# Reshaping a nanobody's interface with a DUF4242 protein

The target, a DUF4242 domain-containing protein from Actinomadura: MPRYLVQRNFADGLFIPVDADGAKACLDVVEENAKHGVTWVHSYVSPDKSVSYCIYDGPSPAAIREAAQAANLPADQITEVSVLDPYFYH

The starting binder, a 117-residue nanobody (VHH): QVQLVESGGGLVQAGDSLRLSCAASGRTSIMIEMGWFRQAPGKERERVASIAIYTGRTDYADSVKGRFTISRDNAKRTLYLQMNTLKPEDTAVYYCAARFLSGKEYWGQGTQVTVSS

Computed backbone of the complex, before any changes:
Amino acid sequence: MPRYLVQRNFADGLFIPVDADGAKACLDVVEENAKHGVTWVHSYVSPDKSVSYCIYDGPSPAAIREAAQAANLPADQITEVSVLDPYFYH
Amino acid sequence: QVQLVESGGGLVQAGDSLRLSCAASGRTSIMIEMGWFRQAPGKERERVASIAIYTGRTDYADSVKGRFTISRDNAKRTLYLQMNTLKPEDTAVYYCAARFLSGKEYWGQGTQVTVSS
């Protein structure tokens, strides 16, 4: 399964409450992604919440764009990537 | 694109009740919160009530606690504000708003509520 880095820009700031509402919203995003064969690995979010860098496994950039549209999330740049992990070389 | 359309405003007397509705249409998935705001002439817009979409948790401005009730019908994609024991100071344009995971906010055009003595 190819791996992608998805950059998302949030003009108004990513809004994920740190509570049950945020948790349920994230689960709903995961369920929506699964309909497109897209699996969320993890994300990095800037301190001001203006940008995220999300790591996804999926069949194509088109599948990632469809999943993002269905979740009302931006997908401003999608780049195929590989893992480089220091423990891999030991 | 999301559209919010308010209805149910009008002219009523102090002590009366009124129910506002807000119909949401378009792409509404992964909405986090909806709410009612109001703006009286010469004043800043203020939050009246809000509801979290997933848990249903509500929050109210102190000035309306015990008199106003926010609710939502998920099947109809409609937000309500039940306003009881209306006072002249409740006179304002009432706006429906929705906030999404992306941080994006959508607002309705507003509906006028006028409370006379």

The site on the target combines loops and helices. One loop carries Phe10, Leu14, Phe15, Ile16 and Pro17 and leads through Asp19 into a helical stretch bearing Asp21, Lys24, Ala25, Asp28, Val29 and Glu32. Nearby, Gln69, Ala70 and Ala71 end another helix, followed by Asn72 and Leu73. The nanobody approaches with all three binding loops, CDR1, CDR2 and CDR3.

Every structure here, and every gain, loss or lack of change, is a computed estimate rather than a measurement. Each trial makes replacements in the template, the best binder so far, and is compared with it. Residues are numbered sequentially along each chain, not by an antibody scheme.

## Trial 1: Thr55→Ser and Gly103→Lys

In CDR2, Thr55 rests against the target's Ala20 and Asp21, hydrogen bonding to Asp21 through side chain and backbone. Gly103 in CDR3 only grazes the target's Asp12, Gly13 and Phe15.

Together the replacements are predicted to weaken binding greatly, and the binder has no reliable placement. Losing threonine's methyl group or crowding the glycine position could be responsible; this trial cannot separate them.

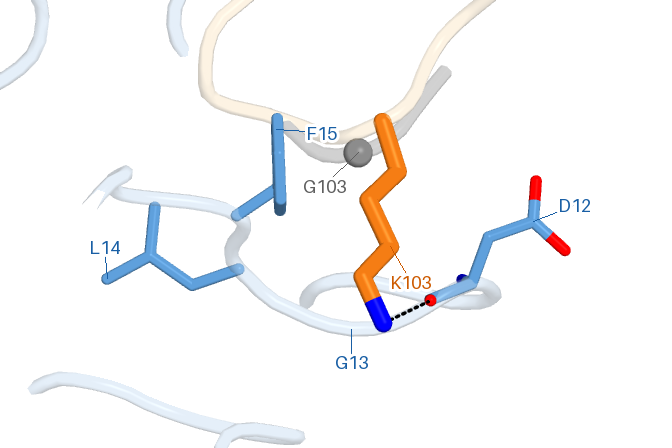
Gly103→Lys near target Asp12, Gly13, Leu14 and Phe15, with the old residue gray, the new side chain orange and the target's residues blue. The close-ups each come from a single predicted structure, whose polar contacts are dashed; the text counts only contacts that most of the models share.

## Trial 2: Ser102→Gln and Lys104→His

Both positions belong to CDR3. Ser102 sits against the target's Phe10, while Lys104 brushes its Asp12.

Predicted binding weakens sharply, leaving the arrangement of the complex uncertain. Glutamine may be too long for the space beside Phe10, although removing a positive charge near Asp12 could also contribute.

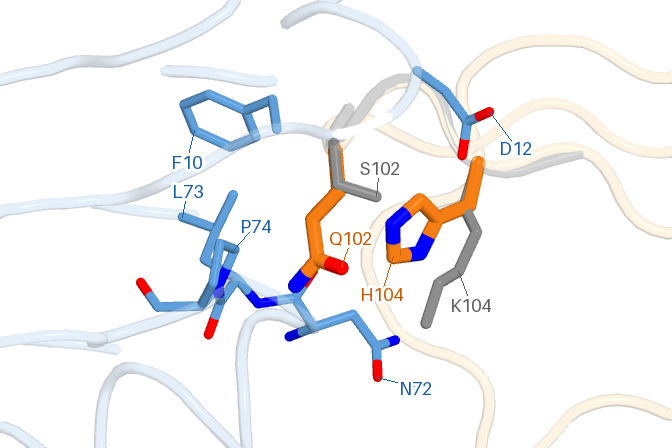
Ser102→Gln and Lys104→His, overlaid on the earlier design's pose, near target Phe10, Asp12, Asn72, Leu73 and Pro74.

## Trial 3: Ser102→Arg

Here Ser102, the small neighbor of the target's Phe10, is replaced alone.

Arginine is predicted to weaken binding severely. No dependable model of the complex emerges, but a plausible reading is that this spot has little room for a long, charged side chain.

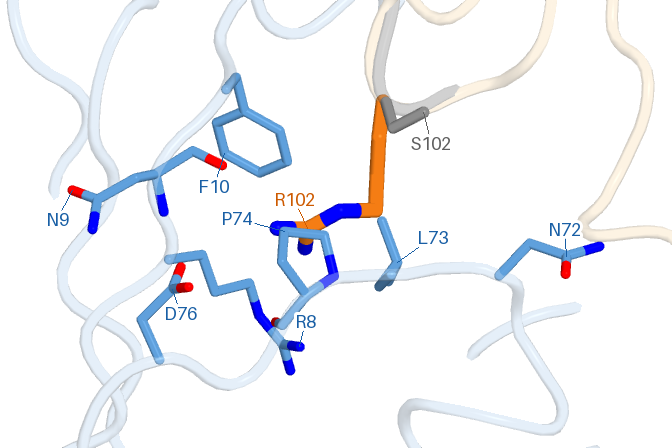
Ser102→Arg, overlaid on the earlier design's pose, among target residues including Arg8, Phe10, Leu73 and Asp76.

## Trial 4: Phe100→Met

Phe100 in CDR3 leans on the target's Asn72.

The replacement is predicted to leave binding about the same, so the template stays. Methionine keeps that contact, suggesting the aromatic ring is dispensable. Elsewhere, binder Leu101 reaches target Leu14, while binder Arg27 loses its packing against Asn72 and binder Arg57 its salt bridge to Asp21.

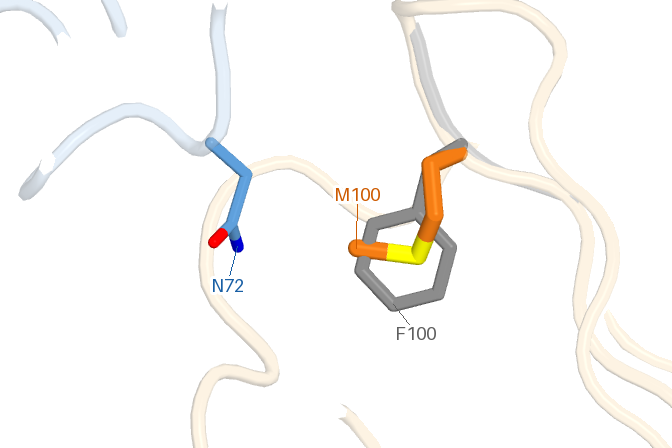
Phe100→Met beside target Asn72.

## Trial 5: Arg27→His and Arg99→Ile

Arg27 in CDR1 hydrogen bonds to the backbone of the target's Gln69, and meets its Asn72 through packing and a backbone hydrogen bond. Arg99 in CDR3 lies against the target's Phe15.

Binding is predicted to hold roughly steady, and neither replacement is kept. His27 preserves those contacts and adds target Ala70, Ile99 still meets Phe15, and binder Arg57 loses its salt bridge to target Asp19. Neither arginine has an acidic partner on the target, which may make their charges expendable.

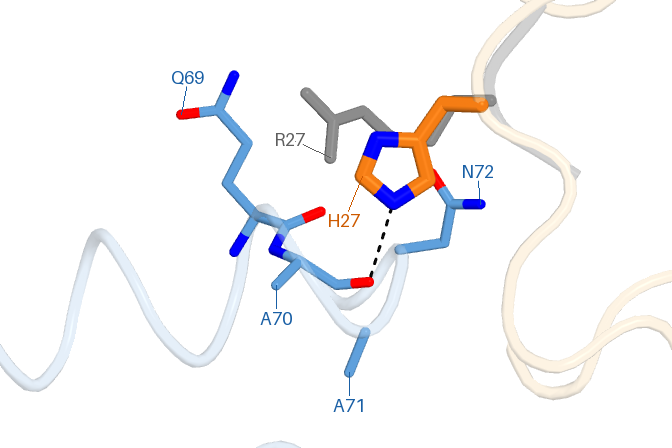
Arg27→His beside target Gln69, Ala70, Ala71 and Asn72.

## Trial 6: Glu33→Tyr

Glu33 in CDR1 makes only glancing contact with the target's Phe15.

The predicted effect on binding is negligible, and the template is unchanged. Tyrosine does settle against Phe15, so an added aromatic contact does not automatically improve a design.

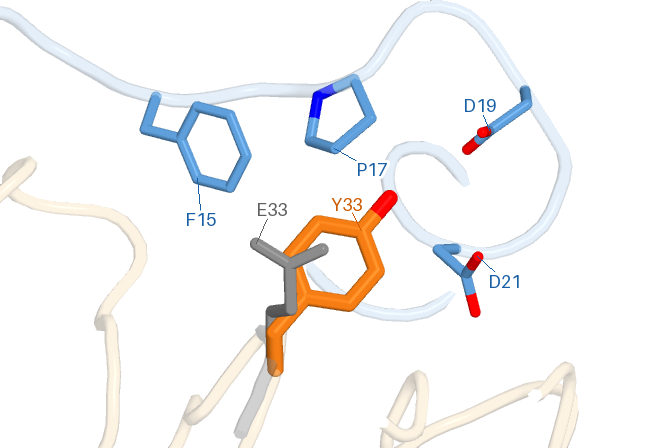
Glu33→Tyr near target Phe15, Pro17, Asp19 and Asp21.

## Trial 7: Arg27→Gln and Arg99→Leu

The binder gives up the same arginines, Arg27 at the target's Gln69 and Asn72, and Arg99 at its Phe15.

This combination is predicted to weaken binding. Leu99 still touches Phe15. Gln27 stays against Asn72 but bonds to the backbone of Ala70 instead of Gln69, and the backbone hydrogen bonds from binder positions 27 and 29 to Asn72 disappear. A loosened CDR1 could explain the loss, with either replacement as its source.

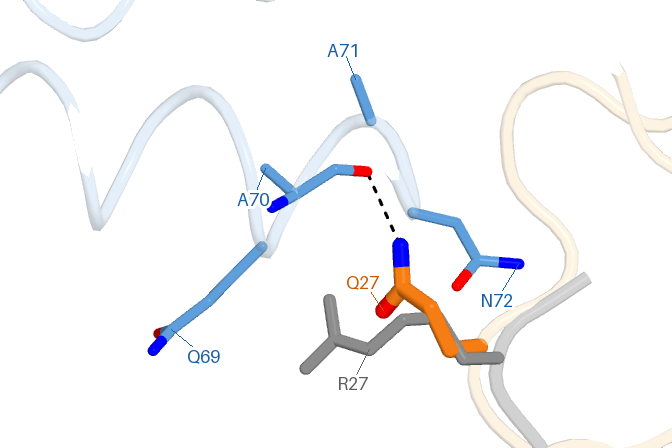
Arg27→Gln beside target Gln69, Ala70, Ala71 and Asn72.

## Trial 8: Ala52→Arg

Ala52 in CDR2 scarcely reaches the target's Asp21.

The replacement is predicted to strengthen binding, and this variant becomes the template. Arg52 lies along target Pro17 and Asp21 and forms salt bridges with Asp19 and Asp21. Binder Tyr54 gains packing and a backbone hydrogen bond with Asp21, while binder Arg57 gives up its bridge to that residue. Arginine's reach and broad, positively charged tip probably suit the neighboring carboxylates.

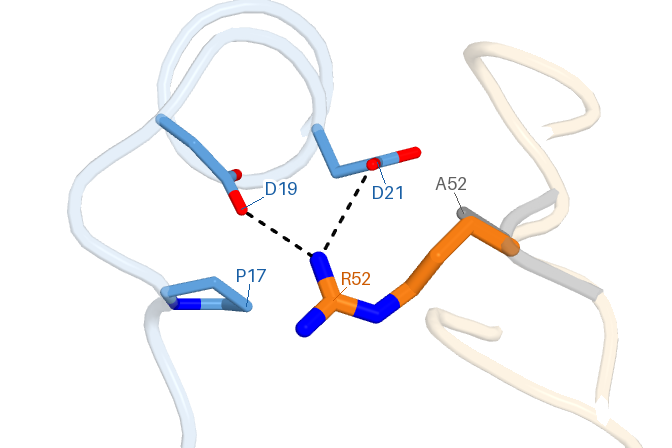
Ala52→Arg with target Pro17, Asp19 and Asp21.

## Trial 9: Ser29→Arg

Ser29 in CDR1 hydrogen bonds to the backbone of the target's Ala70 and, through its own backbone, to Asn72.

Predicted binding strengthens, so Arg29 joins Arg52 in the template. It keeps the Asn72 bond and trades the Ala70 bond for salt bridges with the target's Asp28 and Glu32. Binder Leu101 gains contact with target Leu14, while binder Arg27, Tyr54 and Phe100 lose some packing. Engaging the helix's acidic face appears to outweigh those losses.

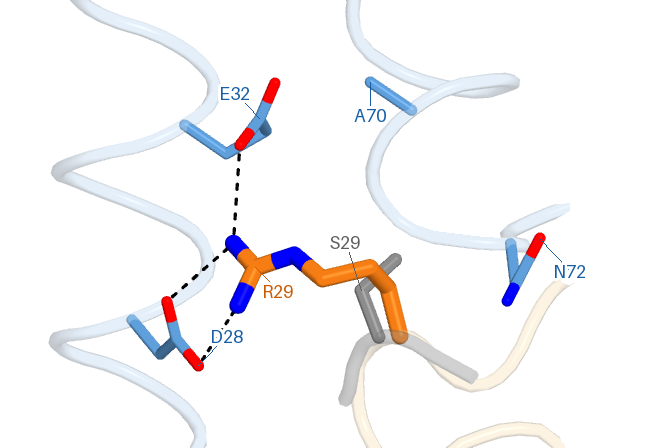
Ser29→Arg with target Asp28, Glu32, Ala70 and Asn72.

## Trial 10: Arg52→Gln and Ser102→Thr

Arg52 touches the target's Pro17 and bridges its Asp19 and Asp21; Ser102 adjoins its Phe10.

The pair is predicted to weaken binding. Thr102 retains the Phe10 contact, but Gln52 merely touches Asp21, and binder Tyr54 and Thr55 lose their backbone hydrogen bonds to it. The missing salt bridges are the likelier cause, though threonine's effect is not isolated.

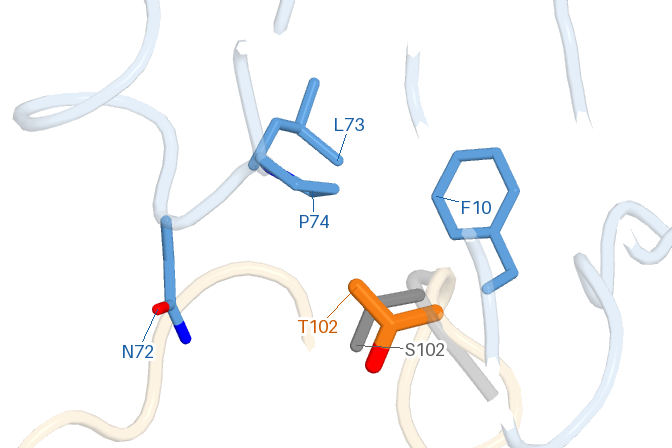
Ser102→Thr near target Phe10, Asn72, Leu73 and Pro74.

## Trial 11: Tyr54→Asp

Tyr54 in CDR2 covers the target's Lys24, Ala25 and Asp28. Its side chain hydrogen bonds to Asp28, and its backbone to Asp21.

A large weakening of binding is predicted, with no trustworthy placement of the binder. Aspartate removes the ring and would bring negative charge close to the target's Asp21 and Asp28, probably a double penalty.

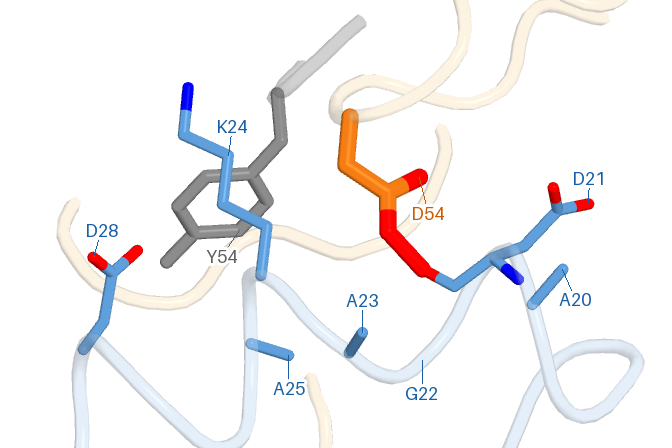
Tyr54→Asp beside the target helix, including Asp21, Lys24, Ala25 and Asp28.

## Trial 12: Arg57→His and Leu101→Phe

Arg57 in CDR2 forms a salt bridge with the target's Asp19. Leu101 in CDR3 nestles among the target's Leu14, Ile16 and Leu73, with a backbone-to-backbone hydrogen bond to Phe15.

These replacements are predicted to weaken binding. His57 has no persistent contact with the target, whereas Phe101 keeps leucine's contacts and extends to target Ala25, Cys26 and Val29. The lost bridge may outweigh the extra packing, or the ring may crowd the pocket.

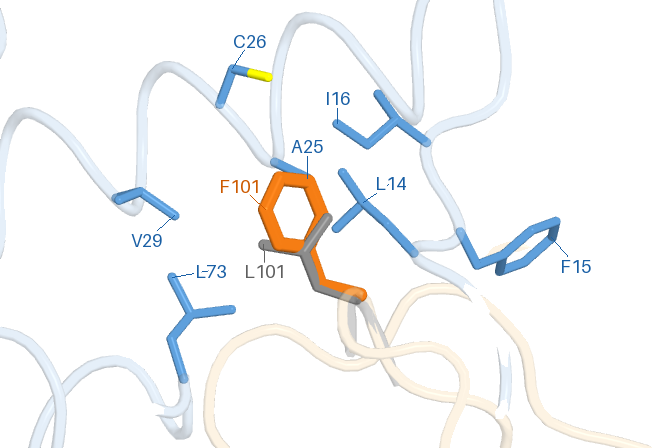
Leu101→Phe among target Leu14, Phe15, Ile16, Ala25, Cys26, Val29 and Leu73.

## Trial 13: Arg27→Gln

In the current template, Arg27 hydrogen bonds to the backbone of the target's Gln69, and to Asn72 through both side chain and backbone.

Alone, glutamine is predicted to make little difference to binding, and it is not adopted. It keeps the Gln69 bond and rests against Asn72 without hydrogen bonding to it. This hints that Arg99→Leu contributed to the loss in trial 7, although the template has since changed.

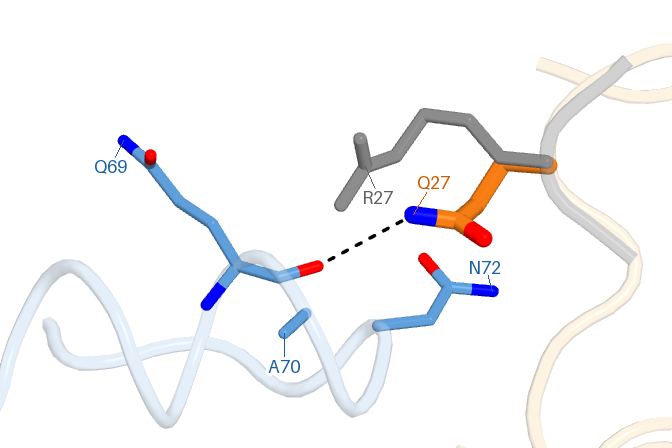
Arg27→Gln beside target Gln69, Ala70 and Asn72.

## Trial 14: Arg52→Ser

This replacement shortens the side chain that spans the target's Pro17, Asp19 and Asp21.

Binding is predicted to weaken. Ser52 offers only a hydrogen bond to Asp21, and binder Tyr54 loses its backbone bond there. A short, neutral side chain seems a poor substitute for arginine's packing and salt bridges.

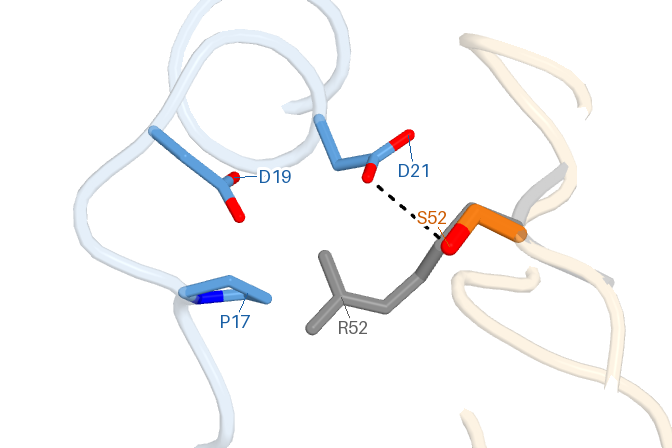
Arg52→Ser with target Pro17, Asp19 and Asp21.

## Trial 15: Leu101→Arg

Leu101 occupies the pocket lined by the target's Leu14, Ile16 and Leu73, its backbone paired with that of Phe15.

The replacement is predicted to weaken binding drastically, and how the binder would sit becomes unclear. Burying a charge among nonpolar side chains, with no acidic partner, is the likely cost.

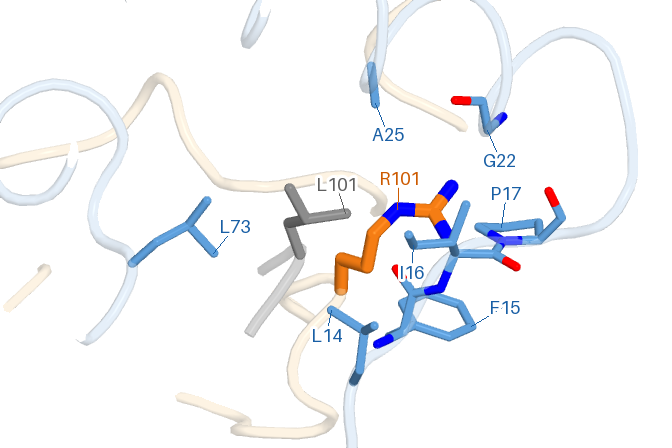
Leu101→Arg, overlaid on the earlier design's pose, among target residues including Leu14, Phe15, Ile16 and Leu73.

## Trial 16: Tyr54→Asn

Tyr54 lies across the target's Lys24, Ala25 and Asp28, with hydrogen bonds to Asp21 and Asp28.

Asparagine is predicted to weaken binding, though less than aspartate does. It keeps the backbone bond to Asp21 and touches Asp21 and Lys24, but no longer reaches Ala25 or Asp28. Comparing these similarly sized replacements suggests that losing tyrosine's reach is costly and that negative charge adds to the cost.

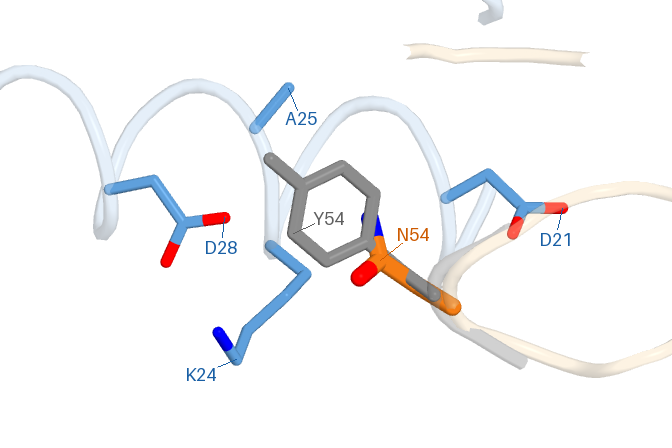
Tyr54→Asn with target Asp21, Lys24, Ala25 and Asp28.

## Trial 17: Arg27→Asn

Arg27 supplies hydrogen bonds to the target's Gln69 backbone and Asn72.

Predicted binding is essentially unchanged, so the template keeps arginine. Asn27 reproduces those bonds and also rests against Asn72. As with histidine and glutamine, a polar side chain seems sufficient here.

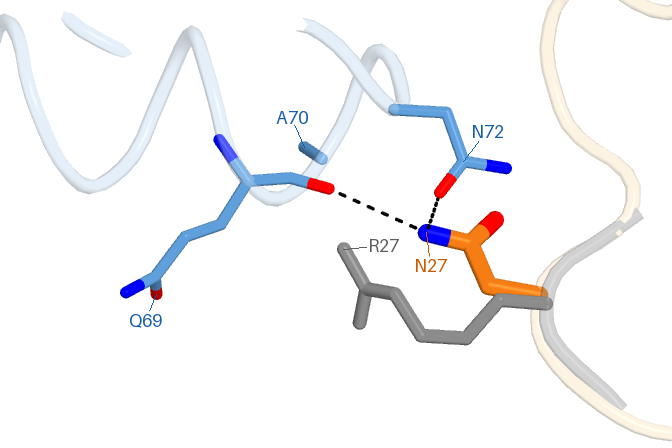
Arg27→Asn beside target Gln69, Ala70 and Asn72.

## Trial 18: Ile30→Leu and Ile53→Leu

Ile30 in CDR1 fits against the target's Ala25, Asp28, Val29 and Ala71. Ile53 in CDR2 only skims its Asp21.

The pair is predicted to strengthen binding, and both enter the template. Leu30 exchanges Ala71 for target Leu73, which binder Leu101 stops touching, while Leu53 remains marginal. Binder Arg29 gains packing against target Glu32 and a hydrogen bond to the Ala70 backbone, and binder Arg27 regains packing against Asn72. Leucine's different branching may seat CDR1 better, but neither replacement is tested alone.

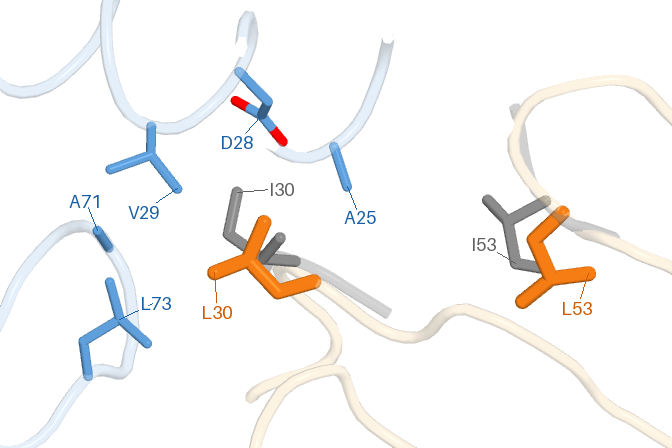
Ile30→Leu and Ile53→Leu, with target Ala25, Asp28, Val29, Ala71 and Leu73.

## Trial 19: Arg52→Lys

Arg52, which touches the target's Pro17 and bridges its Asp19 and Asp21, is exchanged for another positive residue.

Lysine is predicted to weaken binding. It touches Asp21 but forms neither salt bridge and loses Pro17. Charge alone appears insufficient: arginine's longer reach and flat guanidinium group probably let it engage both carboxylates.

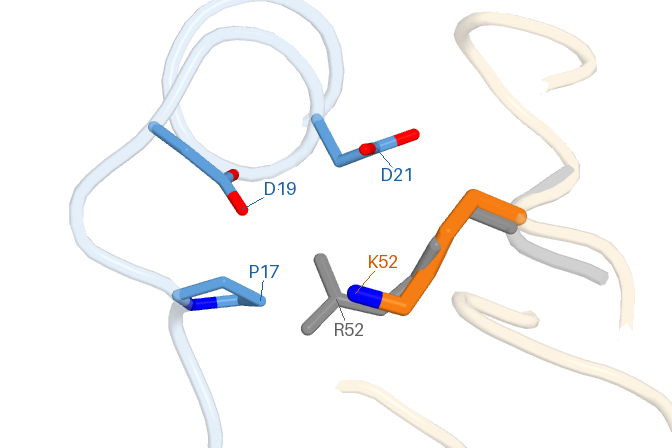
Arg52→Lys with target Pro17, Asp19 and Asp21.

## The resulting design

The best design overall is the template from trial 18: QVQLVESGGGLVQAGDSLRLSCAASGRTRLMIEMGWFRQAPGKERERVASIRLYTGRTDYADSVKGRFTISRDNAKRTLYLQMNTLKPEDTAVYYCAARFLSGKEYWGQGTQVTVSS

It carries Ser29→Arg, Ile30→Leu, Ala52→Arg and Ile53→Leu. It is predicted to bind far more strongly than the starting nanobody, and its interface is modelled with confidence.

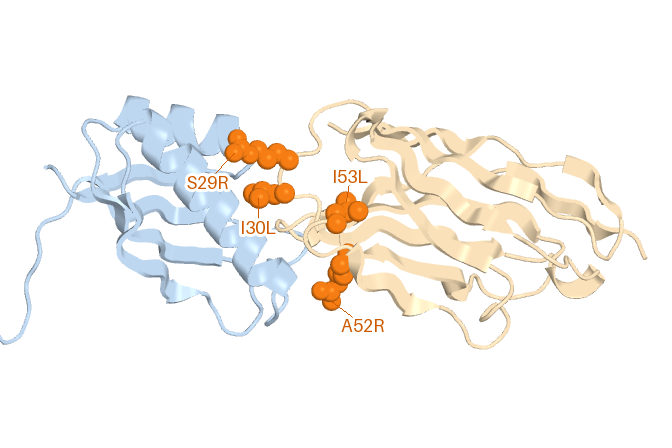
The whole final complex, with the target pale blue, the binder pale orange and the side chains that differ from the start as orange spheres.

## What this target wants from a binder

The predictions favor arginine at each acidic patch: binder position 52 for the target's Asp19 and Asp21, and position 29 for its Asp28 and Glu32, despite the like charge of nearby target Lys35. Between the patches, they favor binder Tyr54 lying across the helix and hydrogen bonding to Asp28, with Thr55 beside it holding Asp21.

The nonpolar surface is served by binder Leu101 against the target's Leu14 and Ile16, with its backbone bonded to Phe15, and by Leu30, introduced together with Leu53, against Ala25, Val29 and Leu73. Binder Ile32 and Arg99 cover target Phe15. Position 102 appears to need a small side chain beside target Phe10, whereas position 27 accepts several polar residues, and positions 33 and 100 tolerate the replacements tried without gain.

The predictions argue against lysine or short neutral residues at 52, small or acidic residues at 54, positive charge at 101 and long side chains at 102. Extra contacts alone are no guarantee; the favored side chains match the charge, reach and shape of the surface they face.